Mutating a nanobody against a hemerythrin-like protein

The starting design was a nanobody modelled with all three of its binding loops (CDRs) against a hemerythrin-like domain-containing protein from Pseudomonadota. Every structure and binding effect described here was computed, not measured.

Target sequence: MTRHSALQTIRDEHASLAAMLQSMRLMVQKGPGDNRRQFFDVLRGMLFYIDEFPERLHHPKESNLLFPKVVKLAPKVMGAVDKLERDHMRSEKAARDLQHLLLAWDLLGPSRRTEFEEAIGQYIDAYLEHMNLEENVILPEAERCFSDDDWRLLNEAFAENADPLTGHYRPAEAYERLFSLIVTRAPAPIGLG

Starting nanobody: QVQLVESGGGLVQPGGSLRLSCVASGFTFSSSDIVIEGWFRQAPGKEREGLSRISSGGGGSTSYSDSVKGRFTISRDNAKNTVYLQMNSLKPEDTAVYYCARYVIRASTGGLIAYWGQGTQVTVSS

Residues are numbered sequentially along each chain, not by an antibody scheme. Along the target's first helix, binder I34 in CDR1 lay against A15, while I105 and L112 in CDR3 covered A18, Q22 and L26. Binder G58 and G59 made backbone hydrogen bonds to target D12, as G110 did to target Q22. Binder I36, R53 and Y103 held the target's C-terminal loop, A188 to L192, and S61 in CDR2 met target T166 and G167. Each variant was built from the best design so far, called the parent.

The first variant combined R53K, S61K and Y103W and scored about level with the parent, which was retained. Both lysines stayed against the target but gave up hydrogen bonds to its backbone, at I190 and T166 respectively. Tryptophan covered target A188 and P189 as tyrosine had, suggesting that either ring suited that surface.

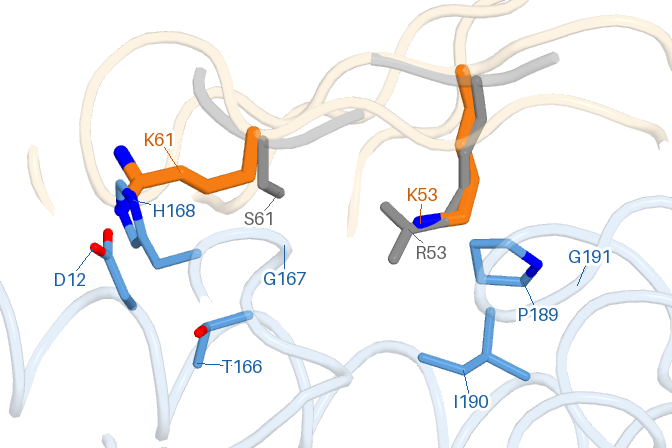
Binder R53K and S61K near target T166 to H168 and P189 to G191, with old side chains in gray, new ones in orange and target residues in blue. Throughout, dashed lines are the polar contacts of just the one model drawn; only those that persist from model to model count as bonds in the text.

L112F was predicted to impair binding. The phenylalanine kept target Q22 but exchanged L26 for P189, and binder I105 lost target A18. The larger ring may have disturbed the fit of CDR3 along the helix.

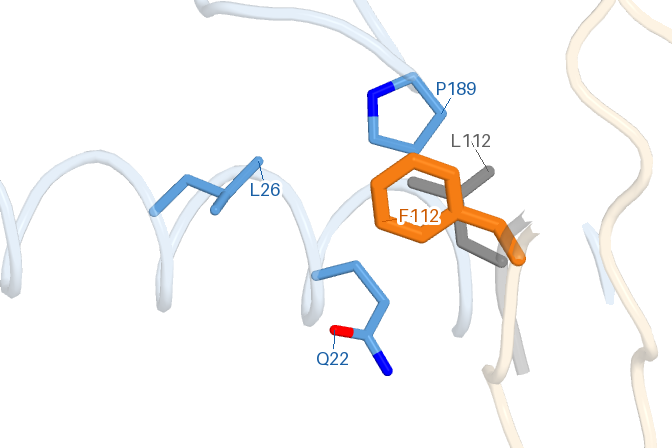
Binder L112F beside target Q22, L26 and P189, with the old binder laid onto the new pose.

A variant carrying G59N, T62S and I105T scored below the parent. The pose shifted, binder residue 59 lost its hydrogen bond to target D12, and residue 62 lost a slight contact with target G167. Threonine at 105 only grazed target A15, where isoleucine had covered A18 and Q22. Binder I34 also left the helix, but the cost could not be assigned to any one mutation.

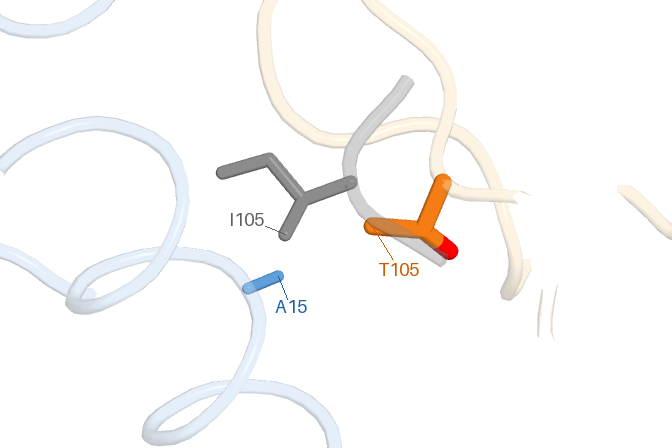
Binder I105T near target A15, with the old binder laid onto the new pose.

In CDR1, I36T was predicted to be harmful. Isoleucine had rested on target P189, which threonine scarcely reached, and binder S61 no longer packed against target T166. A smaller, polar side chain was probably a poorer partner for the nonpolar proline ring.

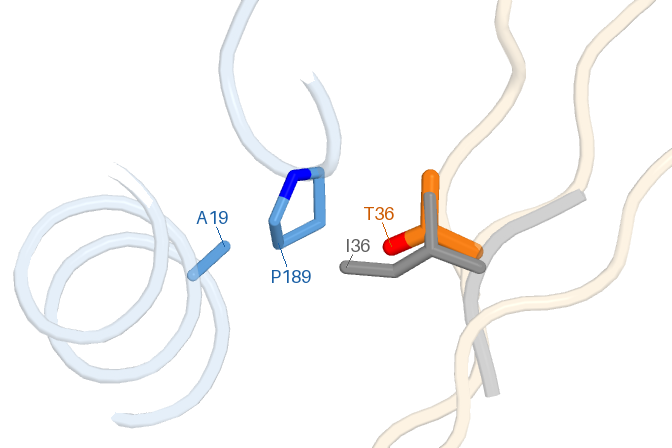
Binder I36T with target A19 and P189.

A114L, in CDR3, scored below the parent. Neither side chain made a lasting contact with the target, so the interface offered no explanation.

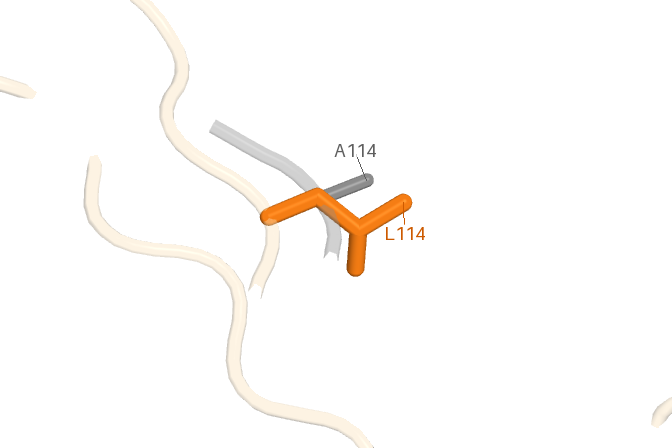
Binder A114L, with no target residue near enough to draw.

A107G, in the same loop, was predicted to improve binding and became the parent. Alanine and glycine both merely brushed target N132. Glycine may have allowed a more comfortable backbone conformation, although the contacts did not account for the gain.

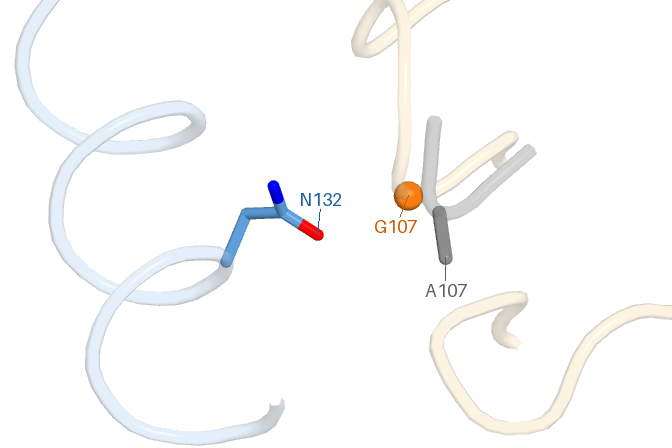
Binder A107G beside target N132.

On this parent, G110L was predicted to be harmful. The glycine's backbone hydrogen bond to target Q22 disappeared, and leucine made only glancing contact with Q22 and N132. Binder G58 gained a hydrogen bond to target H168, but the leucine had apparently found too little packing in this pose to repay its cost.

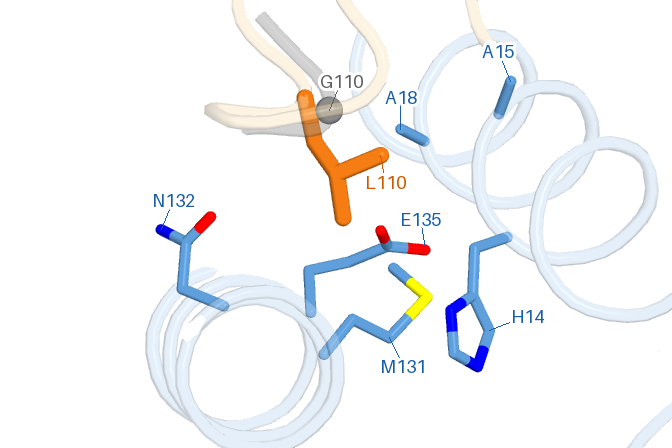
Binder G110L near target H14, A15, A18, M131 and N132, with the old binder laid onto the new pose.

I34F scored below the parent. Isoleucine had contacted target A15, whereas the ring reached H14 and A18 as well, and the pose shifted. The wider contact did not explain the result, though the shift may have compromised the overall fit.

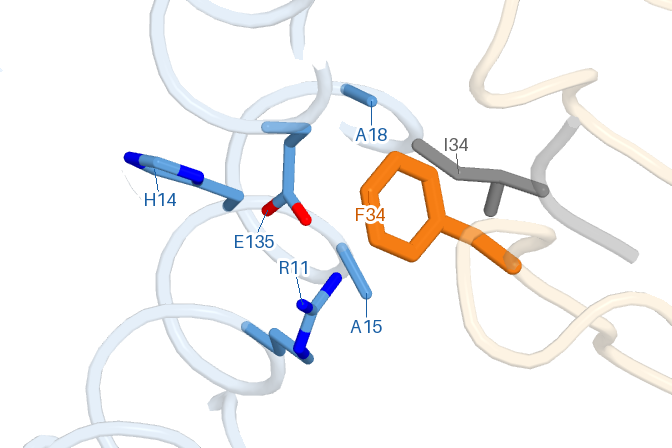
Binder I34F among target R11, H14, A15, A18 and E135.

I34F together with S55T and L112V was predicted to be helpful, and all three mutations were carried forward. The pose shifted, this time placing F34 against target A15, S16 and T166, between the helix and a neighboring loop. In CDR2, T55 settled on target G167, where serine had only grazed A15, and V112 lay against target Q22 and P189 instead of Q22 and L26. Binder I36 moved from target P189 to I190, R53 exchanged packing on target I190 for V183, and S31 gained a backbone hydrogen bond to target Q8. Since I34F alone had scored below the same parent, one or both companions probably helped the ring find a better seat.

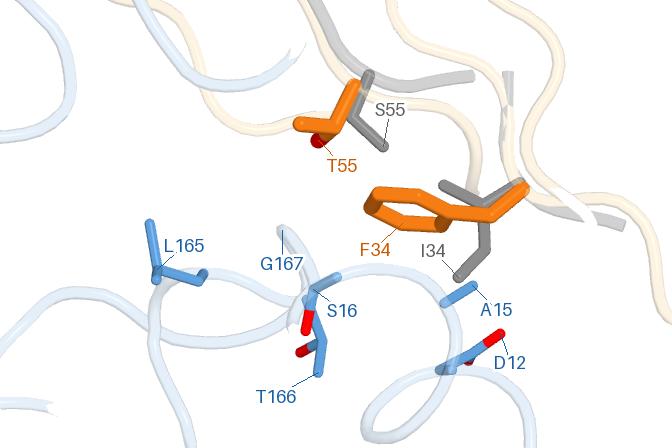
Binder I34F and S55T with target A15, S16, T166 and G167, with the old binder laid onto the new pose.

The combination of S32Y, G57Y and G107H was predicted to impair binding. Each larger residue made more contact than its predecessor: Y32 with target R11, Y57 with target Q8, D12 and H168, and H107 with target H14, A15 and E135. However, binder S31, S61 and S108 lost backbone hydrogen bonds to target Q8, G167 and E135. The new side chains, which themselves bonded to Q8 and E135, may have displaced more useful interactions.

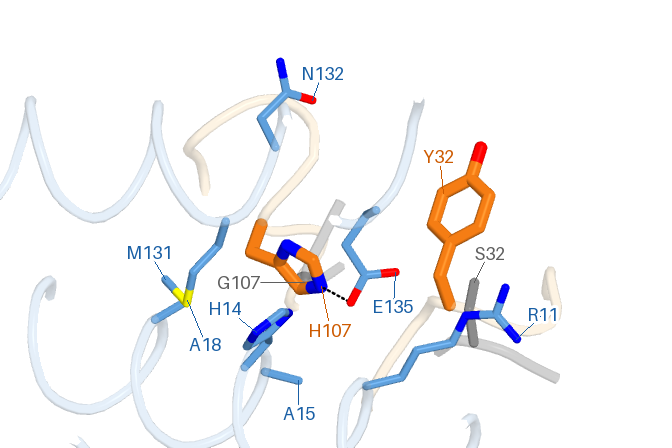
Binder G107H and S32Y near target R11, H14, A15 and E135.

T109F was predicted to be harmless but no improvement, and it was not kept. Like threonine, the ring only skimmed target N132. Elsewhere the binder gained contacts, including a salt bridge from E47 to target K30, while S61 lost its backbone hydrogen bond to target G167. These changes may have offset one another.

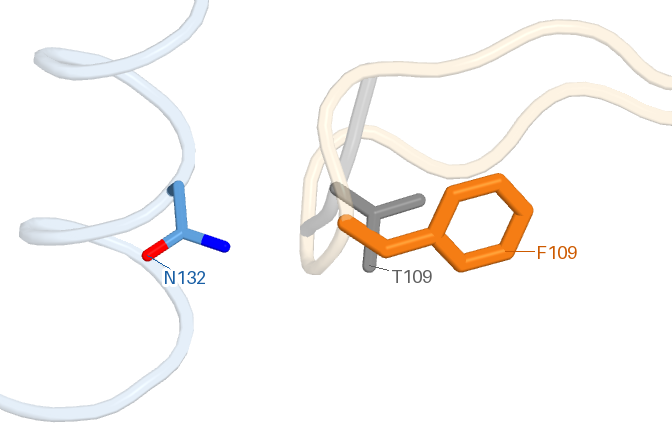
Binder T109F beside target N132.

With I105M, the design scored below the parent. Both residues lay on target A15 and A19, so the contacts gave no clear reason. The stiffer, branched isoleucine may have fitted these small side chains better than flexible methionine.

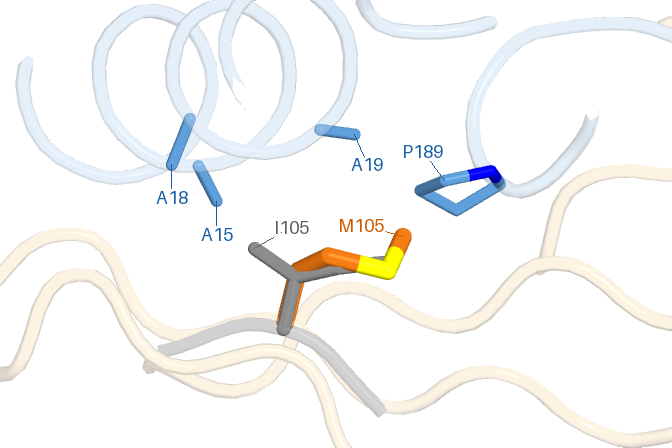
Binder I105M with target A15, A18, A19 and P189.

F34E, T55D and Y103F together were predicted to be harmful. The nanobody adopted a different pose, with E34 forming a salt bridge to target K72, D55 just reaching that lysine, and F103 leaving the target's C-terminal loop for V71, M78 and D82. The acidic residues plausibly suited the uncharged patch around target A15 and G167 poorly, although their effects were not isolated.

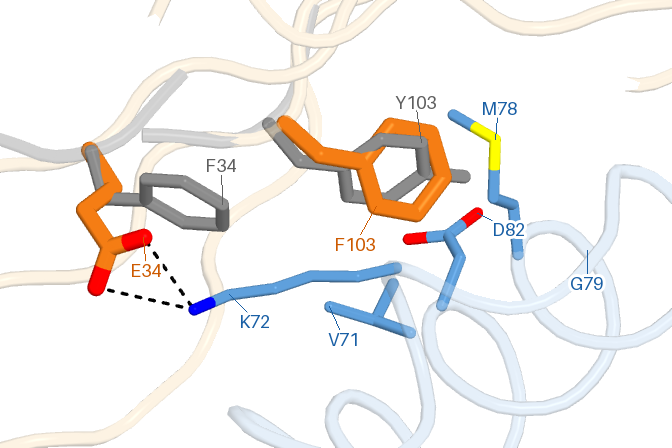
Binder Y103F and F34E near target V71, K72, M78 and D82, with the old binder laid onto the new pose.

A variant with S31R, Y103N and S108T scored below the parent. Binder residue 31 lost its backbone hydrogen bond to target Q8, and residue 108 lost those to target N132 and E135. Asparagine at 103 kept target P189 but not A188. Any of these losses could have contributed.

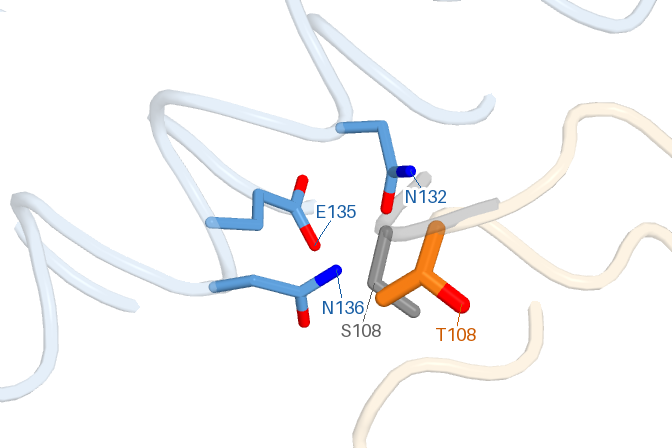
Binder S108T beside target N132, E135 and N136.

F34T was predicted to impair binding severely. Where the ring had spanned target A15, S16 and T166, threonine hardly reached A15. Binder I36 lost target I190, and both the packing of T55 and the backbone hydrogen bond of S61 at target G167 disappeared. The ring thus seemed to support the surrounding interface.

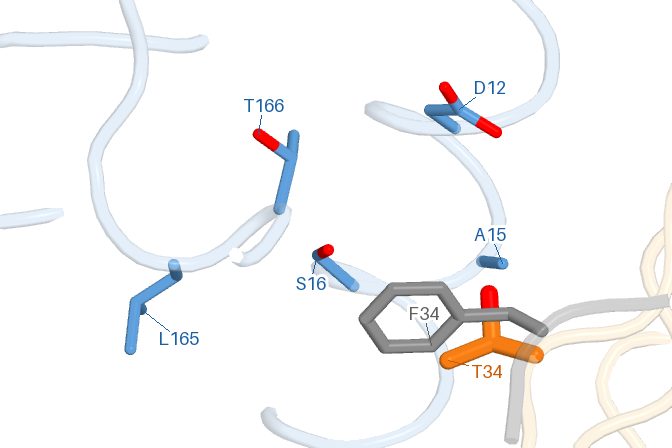
Binder F34T with target D12, A15, S16, L165 and T166.

F34V scored far below the parent. Valine retained target A15 but not S16 or T166, and binder I36 and T55 again lost their packing. Because valine resembles threonine in shape but is nonpolar, the pair suggested that this pose needed the ring's reach and that hydrophobicity alone was insufficient.

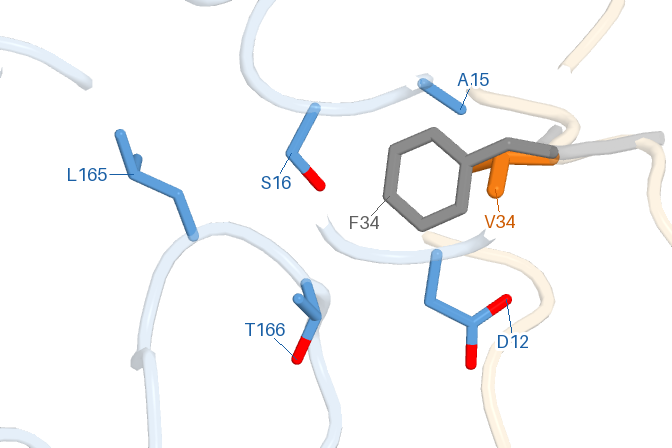
Binder F34V with target D12, A15, S16, L165 and T166.

G110L, tried on the current parent, was predicted to improve binding and was kept. Glycine had only brushed target A18 and L128, whereas leucine nestled among H14, A15, A18 and M131, bridging two helices. The backbone of binder S108 switched its hydrogen bonding from target N132 and E135 to N136, and that of T109 took up target N132. Unlike in the earlier parent, G110 had no hydrogen bond to target Q22 to lose, and the shifted pose had probably brought this largely nonpolar patch within reach.

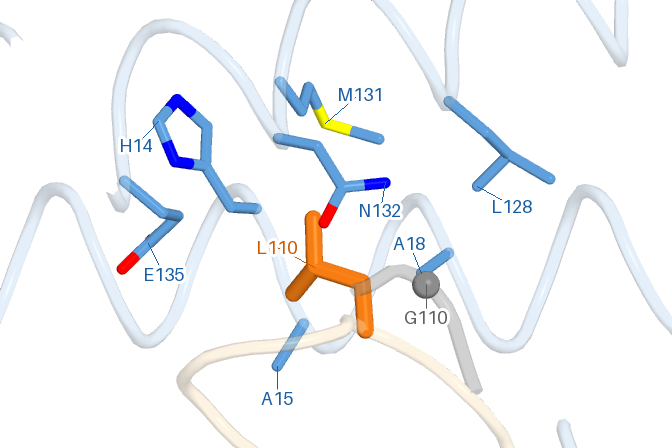
Binder G110L among target H14, A15, A18, L128 and M131.

This variant was the best design overall. It carried I34F, S55T, A107G, G110L and L112V, scored far above the starting nanobody, and had a confidently predicted interface.

Final nanobody: QVQLVESGGGLVQPGGSLRLSCVASGFTFSSSDFVIEGWFRQAPGKEREGLSRITSGGGGSTSYSDSVKGRFTISRDNAKNTVYLQMNSLKPEDTAVYYCARYVIRGSTLGVIAYWGQGTQVTVSS

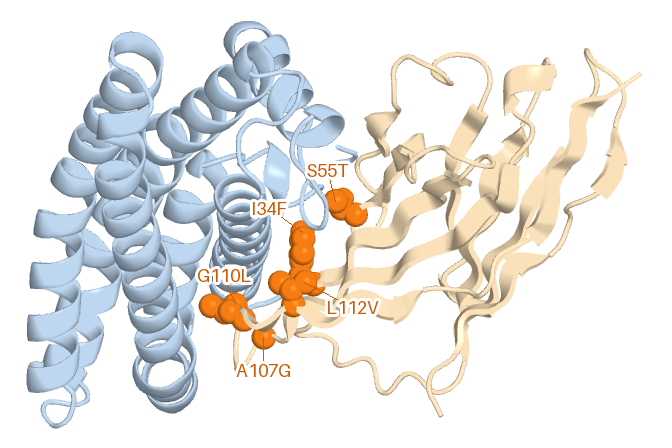
The final complex, with the target in pale blue, the binder in pale orange and side chains that differ from the start as orange spheres.

The predictions favored a binder that covered the alanine-rich face of the target's first helix with nonpolar side chains: phenylalanine at 34 reaching across to target T166, isoleucine at 105, and leucine at 110 reaching target M131. F34 and L110 were favored only in the pose that accompanied T55 and V112. The target's C-terminal loop was held by binder I36, R53, V112 and an aromatic ring at 103. Glycine was preferred to alanine at 107, and backbone hydrogen bonds from binder S61, S108 and T109 added polar anchors, while framework S63 met target V183 and D66 paired with target R185. The predictions disfavored small residues at 34, threonine at 36, methionine at 105 and added bulk at 112 or 114, as well as combinations that put acids at 34 and 55 or traded backbone hydrogen bonds for larger side chains.